Designing a nanobody against UPF0311 protein HOW73_15465

How does a binder grip a surface where a few hydrophobic side chains lie among threonines, charges and exposed backbone? It must cover the greasy parts while finding partners for the polar groups it shields from water. That is the problem posed by this site of strands and loops on the bacterial UPF0311 protein HOW73_15465. Every structure and binding effect described here is computed, not measured.

Target: MQTRPLMTLQLRTAPTQETGEGPHGKQVTFPITGGTFEGQRLRGEVLPGGNDWTVKRADGVLELDLRITLKTDDGALIHMTFEGIRDDDAENGPYFRTLPRFETADPKYAFLNRLLAVGSGEIRAGSPVHEIEELL

Starting nanobody: EVQLVESGGGLVQPGGSLRLSCAASDYTFTINTYGWYRQAPGKGREFVAAIDVFDSTFYADSVKGRFTISRDNSKNTVYLQMNSLRAEDTAVYYCAALLGRNSDYDYWGQGTQVTVSS

In silico complex, binder last:
């Protein structure tokens, strides 16, 4: 299966909201206040108001559920979500993968409505960077 | 308003150990990530170690296996245990606190000097 780069996503957040240990694990919400995305076909800023809803399961695996709006440099709005898995204890080193989805009415970016993507997170200096690739 | 106060720096011989502490005060919300940075004379500030809200730890390659970051939430304190110290570790060490998910830390301590000399 072939992929090609779509964009690099970086997020800024407000203080975390910890619900604590519940029946499904440790729940932590990351409110999104901004960020950037950059690729050959799209670039711009992340709008405030979204969240990453995370749960650390009893087995130590983190589940991610991100919902945000992107604004391109030329003014288009794109709804973006991903679900994901982060496992810091994985056998071959940290495993950090996402399944992004996109939705937009803007004709220039409507190709996003017709593709599937995969993402990988990379942790540098304690901060994640999301590299997102289109499945061909 | 968060204030960070570092302590535990000093003069130590090569191969020795030091434990840095950073006490956080005056905060009303959960700190996402604590970090340690250092700055040697004539160099830029460099990342040393971080610990996130899930207690995952991250280290610069130059300190892996020698330094250990930890936290004690009952005391609002983060620690850096530094073992097998080398002359290259001489720097001012800064504690940092991050509320967001990128490398832009929101709060910084004043720094504590670590000097490794024979």
């Amino acid at each position: 299966m072939q992929t090609r780069p779509l964009m690099t996503l970086q997020l800024r957040t407000a203080p975390t909201q910890e619900t604590g240990e519940g029946p499904h694990g440790k729940q932590v919400t990351f409110p999104i206040t901004g960020g950037t995305f950059e690729g050959q076909r799209l670039r711009g800023e992340v709008l405030p108001g979204g969240n990453d809803w995370t749960v650390k399961r009893a087995d130590g695996v983190l589940e991610l559920d991100l919902r945000i709006t992107l604004k391109t440099d030329d003014g288009a709005l794109i709804h973006m979500t991903f679900e994901g898995i982060r496992d810091d204890d994985a056998e071959n080193g940290p495993y950090f993968r996402t399944l992004p989805r996109f939705e937009t009415a803007d004709p220039k970016y409507a190709f996003l409505n017709r593709l599937l993507a995969v993402g990988s997170g990379e942790i540098r200096a304690g901060s994640p960077v999301h590299e997102i690739e289109e499945l061909l | 308003e968060v204030q960070l106060v570092e302590s535990g720096g000093g003069l130590v011989q090569p191969g020795g150990s030091l434990r840095l502490s950073c006490a956080a005060s005056d905060y009303t919300f959960t700190i996402n990530t604590y970090g340690w940075y250092r700055q040697a004379p004539g160099k830029g500030r460099e990342f040393v170690a971080a610990i996130d809200v899930f207690d995952s730890t991250f280290y610069a390659d130059s300190v892996k296996g020698r330094f250990t970051i930890s936290r004690d939430n009952s005391k609002n304190t983060v620690y850096l245990q530094m073992n097998s110290l080398r002359a290259e570790d001489t720097a001012v060490y800064y504690c940092a606190a991050l509320l967001g998910r990128n490398s832009d830390y929101d709060y910084w301590g004043q720094g504590t000097q670590v000097t490794v000399s024979s």

Numbering runs sequentially along each chain, with no antibody scheme. Mutations are always in the nanobody, and each trial modifies the working design, the best so far. The starting design has no reliable placement on the target, so its contacts are unknown.

Problem 1. Does V53I in CDR2 + G100N in CDR3 give the target a stronger predicted partner?

Solution. No, a weaker one. The variant has no dependable pose either, so contacts cannot explain the loss.

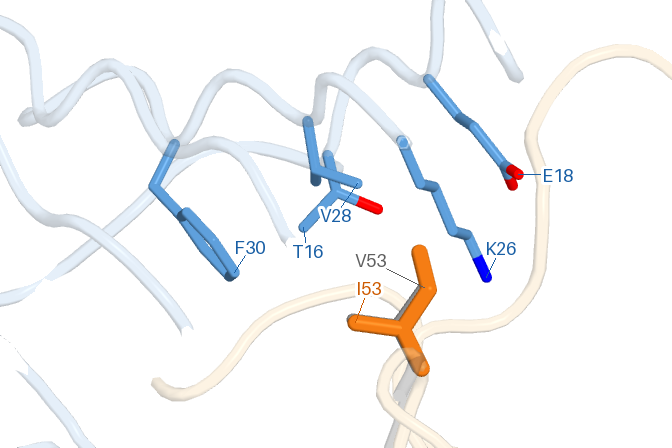
V53I near target E18, K26 and V28, with the old side chain gray, the new one orange and target residues blue. Here and below, any dashes link polar atoms that lie close in one sampled model; the text follows the consensus of the predictions, so the two can differ.

Problem 2. Does D52E + F54L, lengthening an acid and removing a ring in CDR2, reduce the predicted hold on the target?

Solution. Yes, the hold is reduced. The placement remains uncertain, as does the cause.

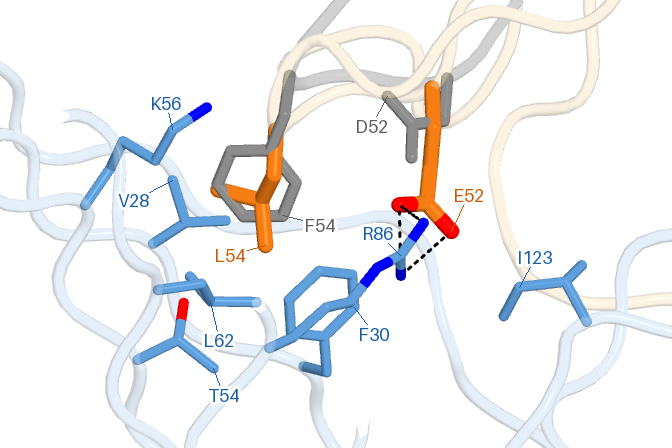
D52E + F54L near target V28, F30, K56 and R86.

Problem 3. True or false: F54I in CDR2 + L98P in CDR3 is predicted to outbind the working design.

Solution. False, it would underperform. Proline restricts the backbone, but without a credible complex neither mutation can be blamed.

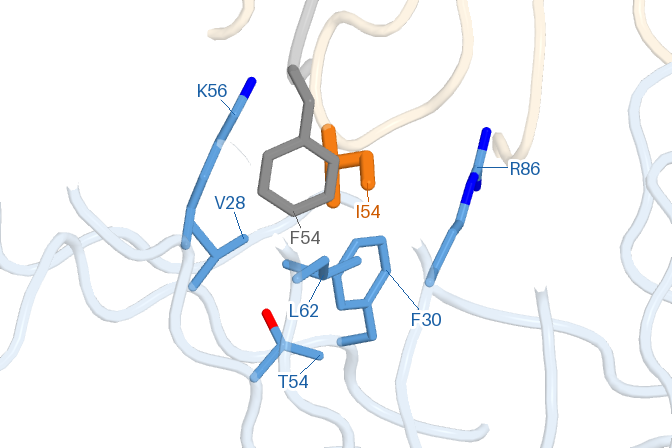
F54I near target V28, F30 and L62.

Problem 4. Is D52Y + N102G, removing a CDR2 charge and a CDR3 side chain, a stronger or weaker predicted candidate?

Solution. Weaker, it seems. No clear binding mode emerges to suggest why.

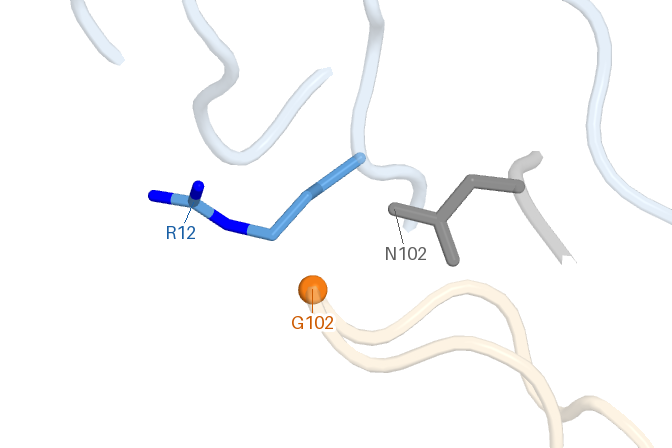
N102G near target R12, with the designs superposed.

Problem 5. Does F54M + L98H, trading a CDR2 ring for a flexible chain and making CDR3 more polar, retain less predicted affinity?

Solution. Yes, it retains less, again without a settled pose. Every pair replacing F54 has lost, though none tests it alone. The starting design stands.

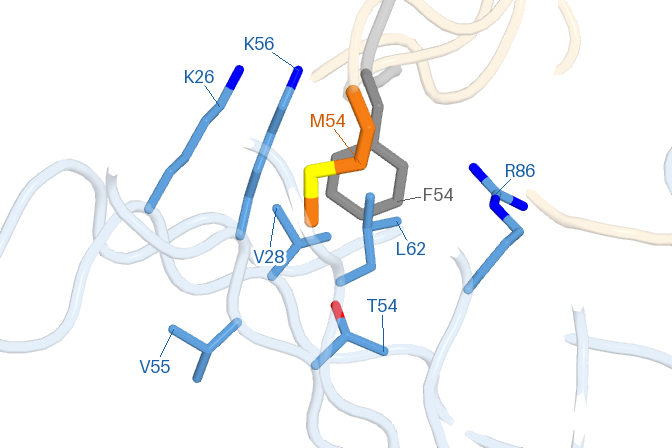
F54M near target V28, K56 and L62.

Problem 6. Does L99N + D104E, both in CDR3, give the target a stronger predicted partner?

Solution. Yes, and both mutations enter the working design. A defined pose appears, with N99 resting against target T13 and hydrogen bonding to it through its own backbone. E104 makes no lasting contact. The backbone pairing may anchor the loop, though the credit cannot be divided.

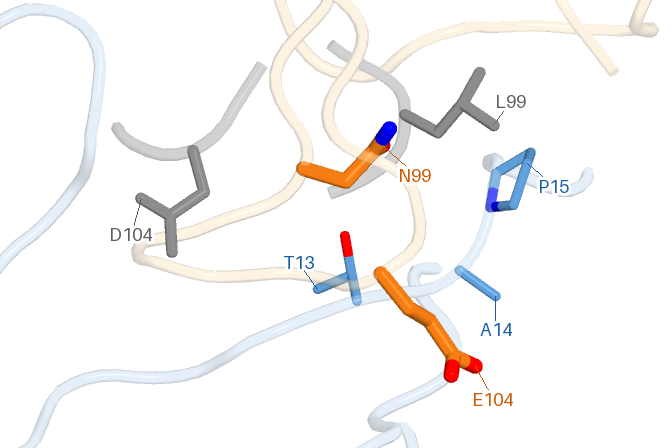
L99N + D104E near target T13, A14 and P15.

Problem 7. In CDR3, L98 has no steady contact, R101 grazes target Q10 and R12, and N102 brushes target R12. Does L98K + R101V + N102S reduce the predicted hold?

Solution. Yes, and the pose becomes uncertain. The slender contacts given up do not explain this.

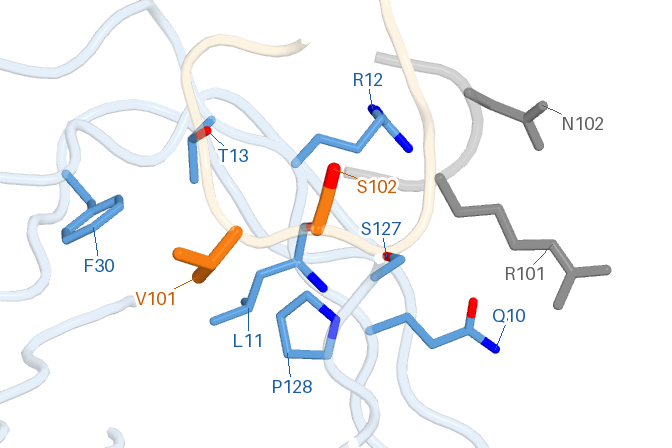
R101V + N102S near target Q10, R12 and T13, with the designs superposed.

Problem 8. Near the lightly engaged R101, S103 lies against target R12 and hydrogen bonds to the backbone of target T13. True or false: R101V + S103P is predicted to outbind the working design.

Solution. False, it would underperform by a wide margin, with no reliable pose. Proline cannot donate serine's hydrogen bond, which may matter in this arrangement.

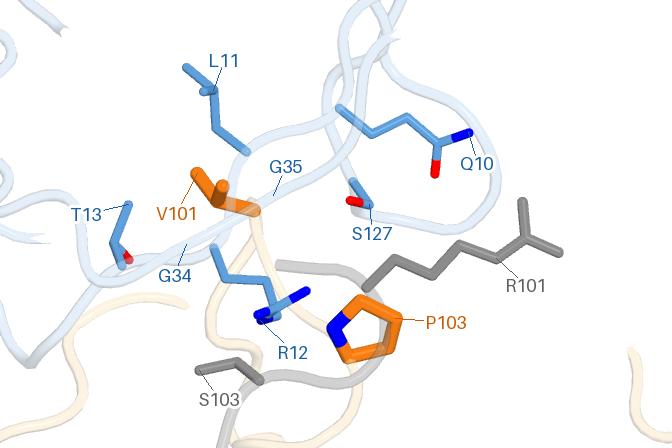
R101V + S103P near target R12 and T13, with the designs superposed.

Problem 9. R101 and N102 still only skim target R12, with R101 also reaching target Q10. Is R101V + N102S alone a stronger or weaker predicted candidate?

Solution. Weaker, it seems, although a pose survives. V101 nestles against target T13, F30 and P128, and the backbone of S102 bonds to target S127. Nanobody N32 gains contact with target T16, and Y105 bonds to the backbone of target A125. However, V101 takes over the hydrogen bonds to target T13 while N99 loses its grip there, an exchange that apparently does not pay.

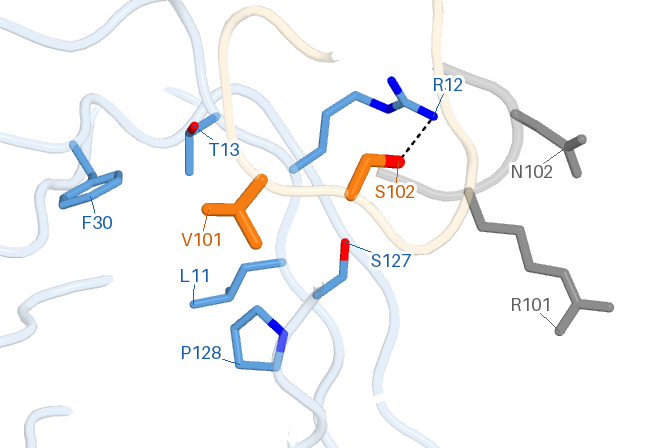
R101V + N102S near target T13, F30, S127 and P128, with the designs superposed.

Problem 10. N32 in CDR1 leans on target F30, and Y105 in CDR3 covers target A14 and P15. Does N32A + Y105F retain less predicted affinity?

Solution. Yes, far less, and the placement is lost. Both mutations remove polar groups from contacting residues, and either could be responsible.

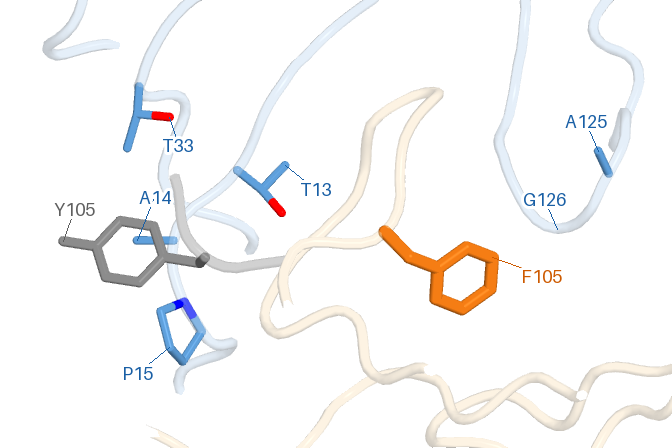
Y105F near target A14, P15 and A125, with the designs superposed.

Problem 11. L98 lacks a steady partner, and R101 just reaches target Q10 and R12. Does L98Y + R101S give the target a stronger predicted partner?

Solution. No, a much weaker one, with no trustworthy pose. The old contacts offer little explanation.

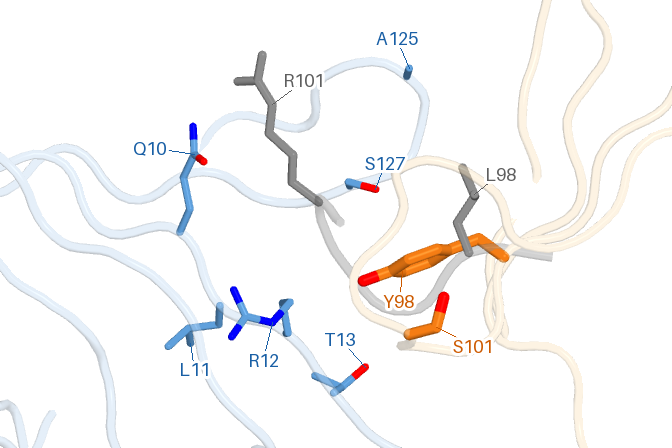
L98Y + R101S near target R12, T13 and S127.

Problem 12. T33 in CDR1 grazes target G126, while R101 and N102 keep their light contacts around target R12. Does T33V + R101V + N102S reduce the predicted hold?

Solution. No, the hold becomes firmer, and all three are kept. The pose shifts and V33 settles against target G126. V101 and S102 make the contacts seen in trial 9, and N32 again reaches target T16. N99 gives up its bonds to target T13 but now lies against target P15 and pairs backbones with target T16, while V53 leaves target F30.

Only T33V separates this variant from trial 9, so it makes the difference in this setting. Replacing a hydroxyl with a methyl probably suits close packing against glycine, and may help CDR3 seat itself.

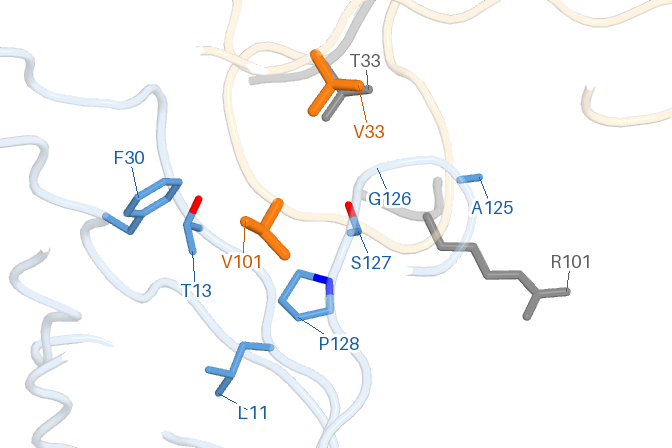
T33V + R101V near target T13, F30, G126 and P128, with the designs superposed.

Problem 13. N32 touches target T16 and F30. F54 sits among target V28, F30, K56 and L62, its backbone bonding to that lysine. V101 bonds to target T13 and fits against it and target F30 and P128. True or false: N32Q + F54D + V101Y is predicted to outbind the working design.

Solution. False, it would fall far short, and its placement is unresolved. Aspartate probably suits the hydrophobic patch poorly, and tyrosine may crowd valine's niche, but the effects are not separated.

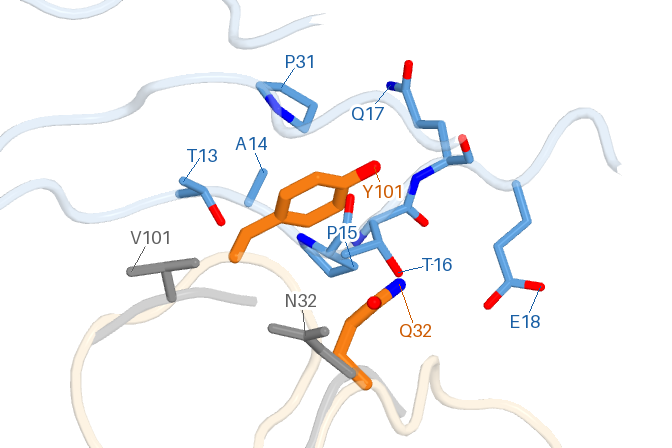
N32Q + V101Y near target T13, P15 and T16, with the designs superposed.

Problem 14. Neither I31 in CDR1 nor S103 in CDR3 now contacts the target steadily. Is I31P + S103P a stronger or weaker predicted candidate?

Solution. Stronger, it seems, and both are carried forward. P103 rests against target R12, S102 gains a hydrogen bond to that arginine, and P31 makes no steady contact. The prolines may stiffen their loops usefully. Unlike in trial 8, S103 has no bond to the target to lose, which could explain the contrast.

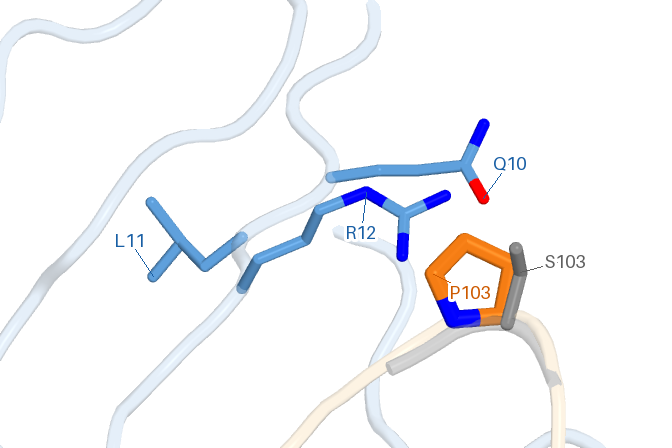
S103P near target Q10, L11 and R12.

Problem 15. N32 lies against target T16 and F30, and L98 brushes target S127. Does N32A + L98K retain less predicted affinity?

Solution. No, it holds more, and both are kept. A32 only grazes target T16, while K98 hydrogen bonds to the backbone of target A125. V101 trades its backbone pairing with target T13 for a bond to target S127. S102 gives up its bonds to target R12 and S127, instead leaning on that arginine and bonding to the backbone of target T13. Lysine's reach to a carbonyl may help, but both mutations appeared in earlier losing combinations, so any benefit probably depends on context.

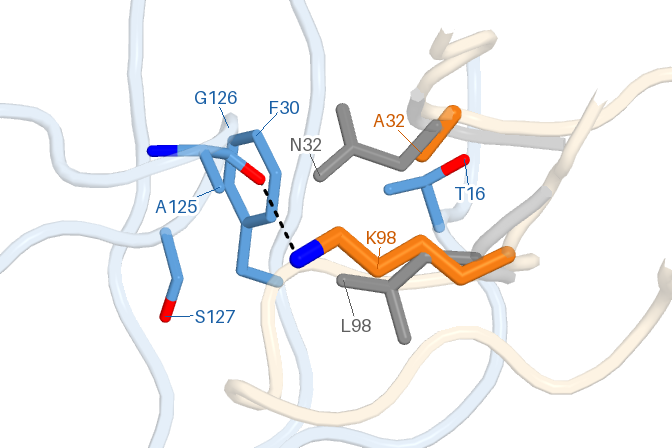
N32A + L98K near target T16, F30, A125 and S127.

This last variant is the best overall, with a confidently modelled interface and far better predicted binding than the start.

Final nanobody: EVQLVESGGGLVQPGGSLRLSCAASDYTFTPAVYGWYRQAPGKGREFVAAIDVFDSTFYADSVKGRFTISRDNSKNTVYLQMNSLRAEDTAVYYCAAKNGVSPEYDYWGQGTQVTVSS

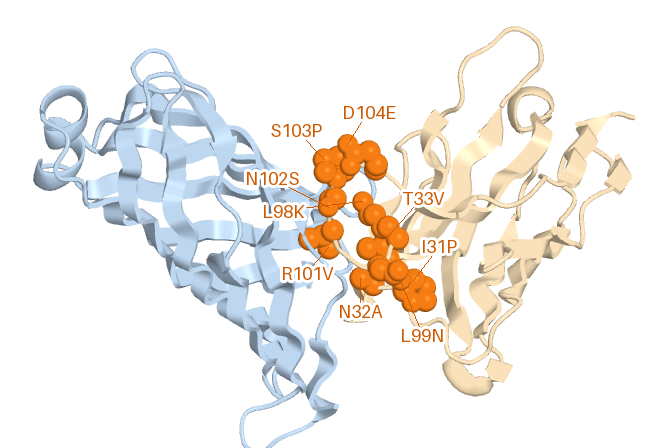
The whole final complex, with the target pale blue, the nanobody pale orange and side chains that differ from the start as orange spheres.

What does this target want? The predictions favor hydrophobic cover at the center: aromatic F54 over target V28, F30 and L62, compact V101 against target T13, F30 and P128, and valine rather than threonine at nanobody position 33. Aromatic F47 and F58 cover target A125 and I123, respectively.

Around this core, they favor partners for exposed backbone: N99 for target T16, small polar S102 for target T13, and the donors K98 and Y105 for target A125. Acidic D52 and E104 form salt bridges with target R86 and R12, respectively, while the hydroxyl of S56 bonds to target R86 and D88. Framework R71 remains near target K26, an untested like-charge pairing.

The predictions discourage replacing F54, adding bulk at nanobody position 101, or placing proline where a side chain is donating a hydrogen bond, though each warning rests on combined mutations. They also caution against judging a mutation apart from its neighbors, since several that lose in one setting belong to the best design.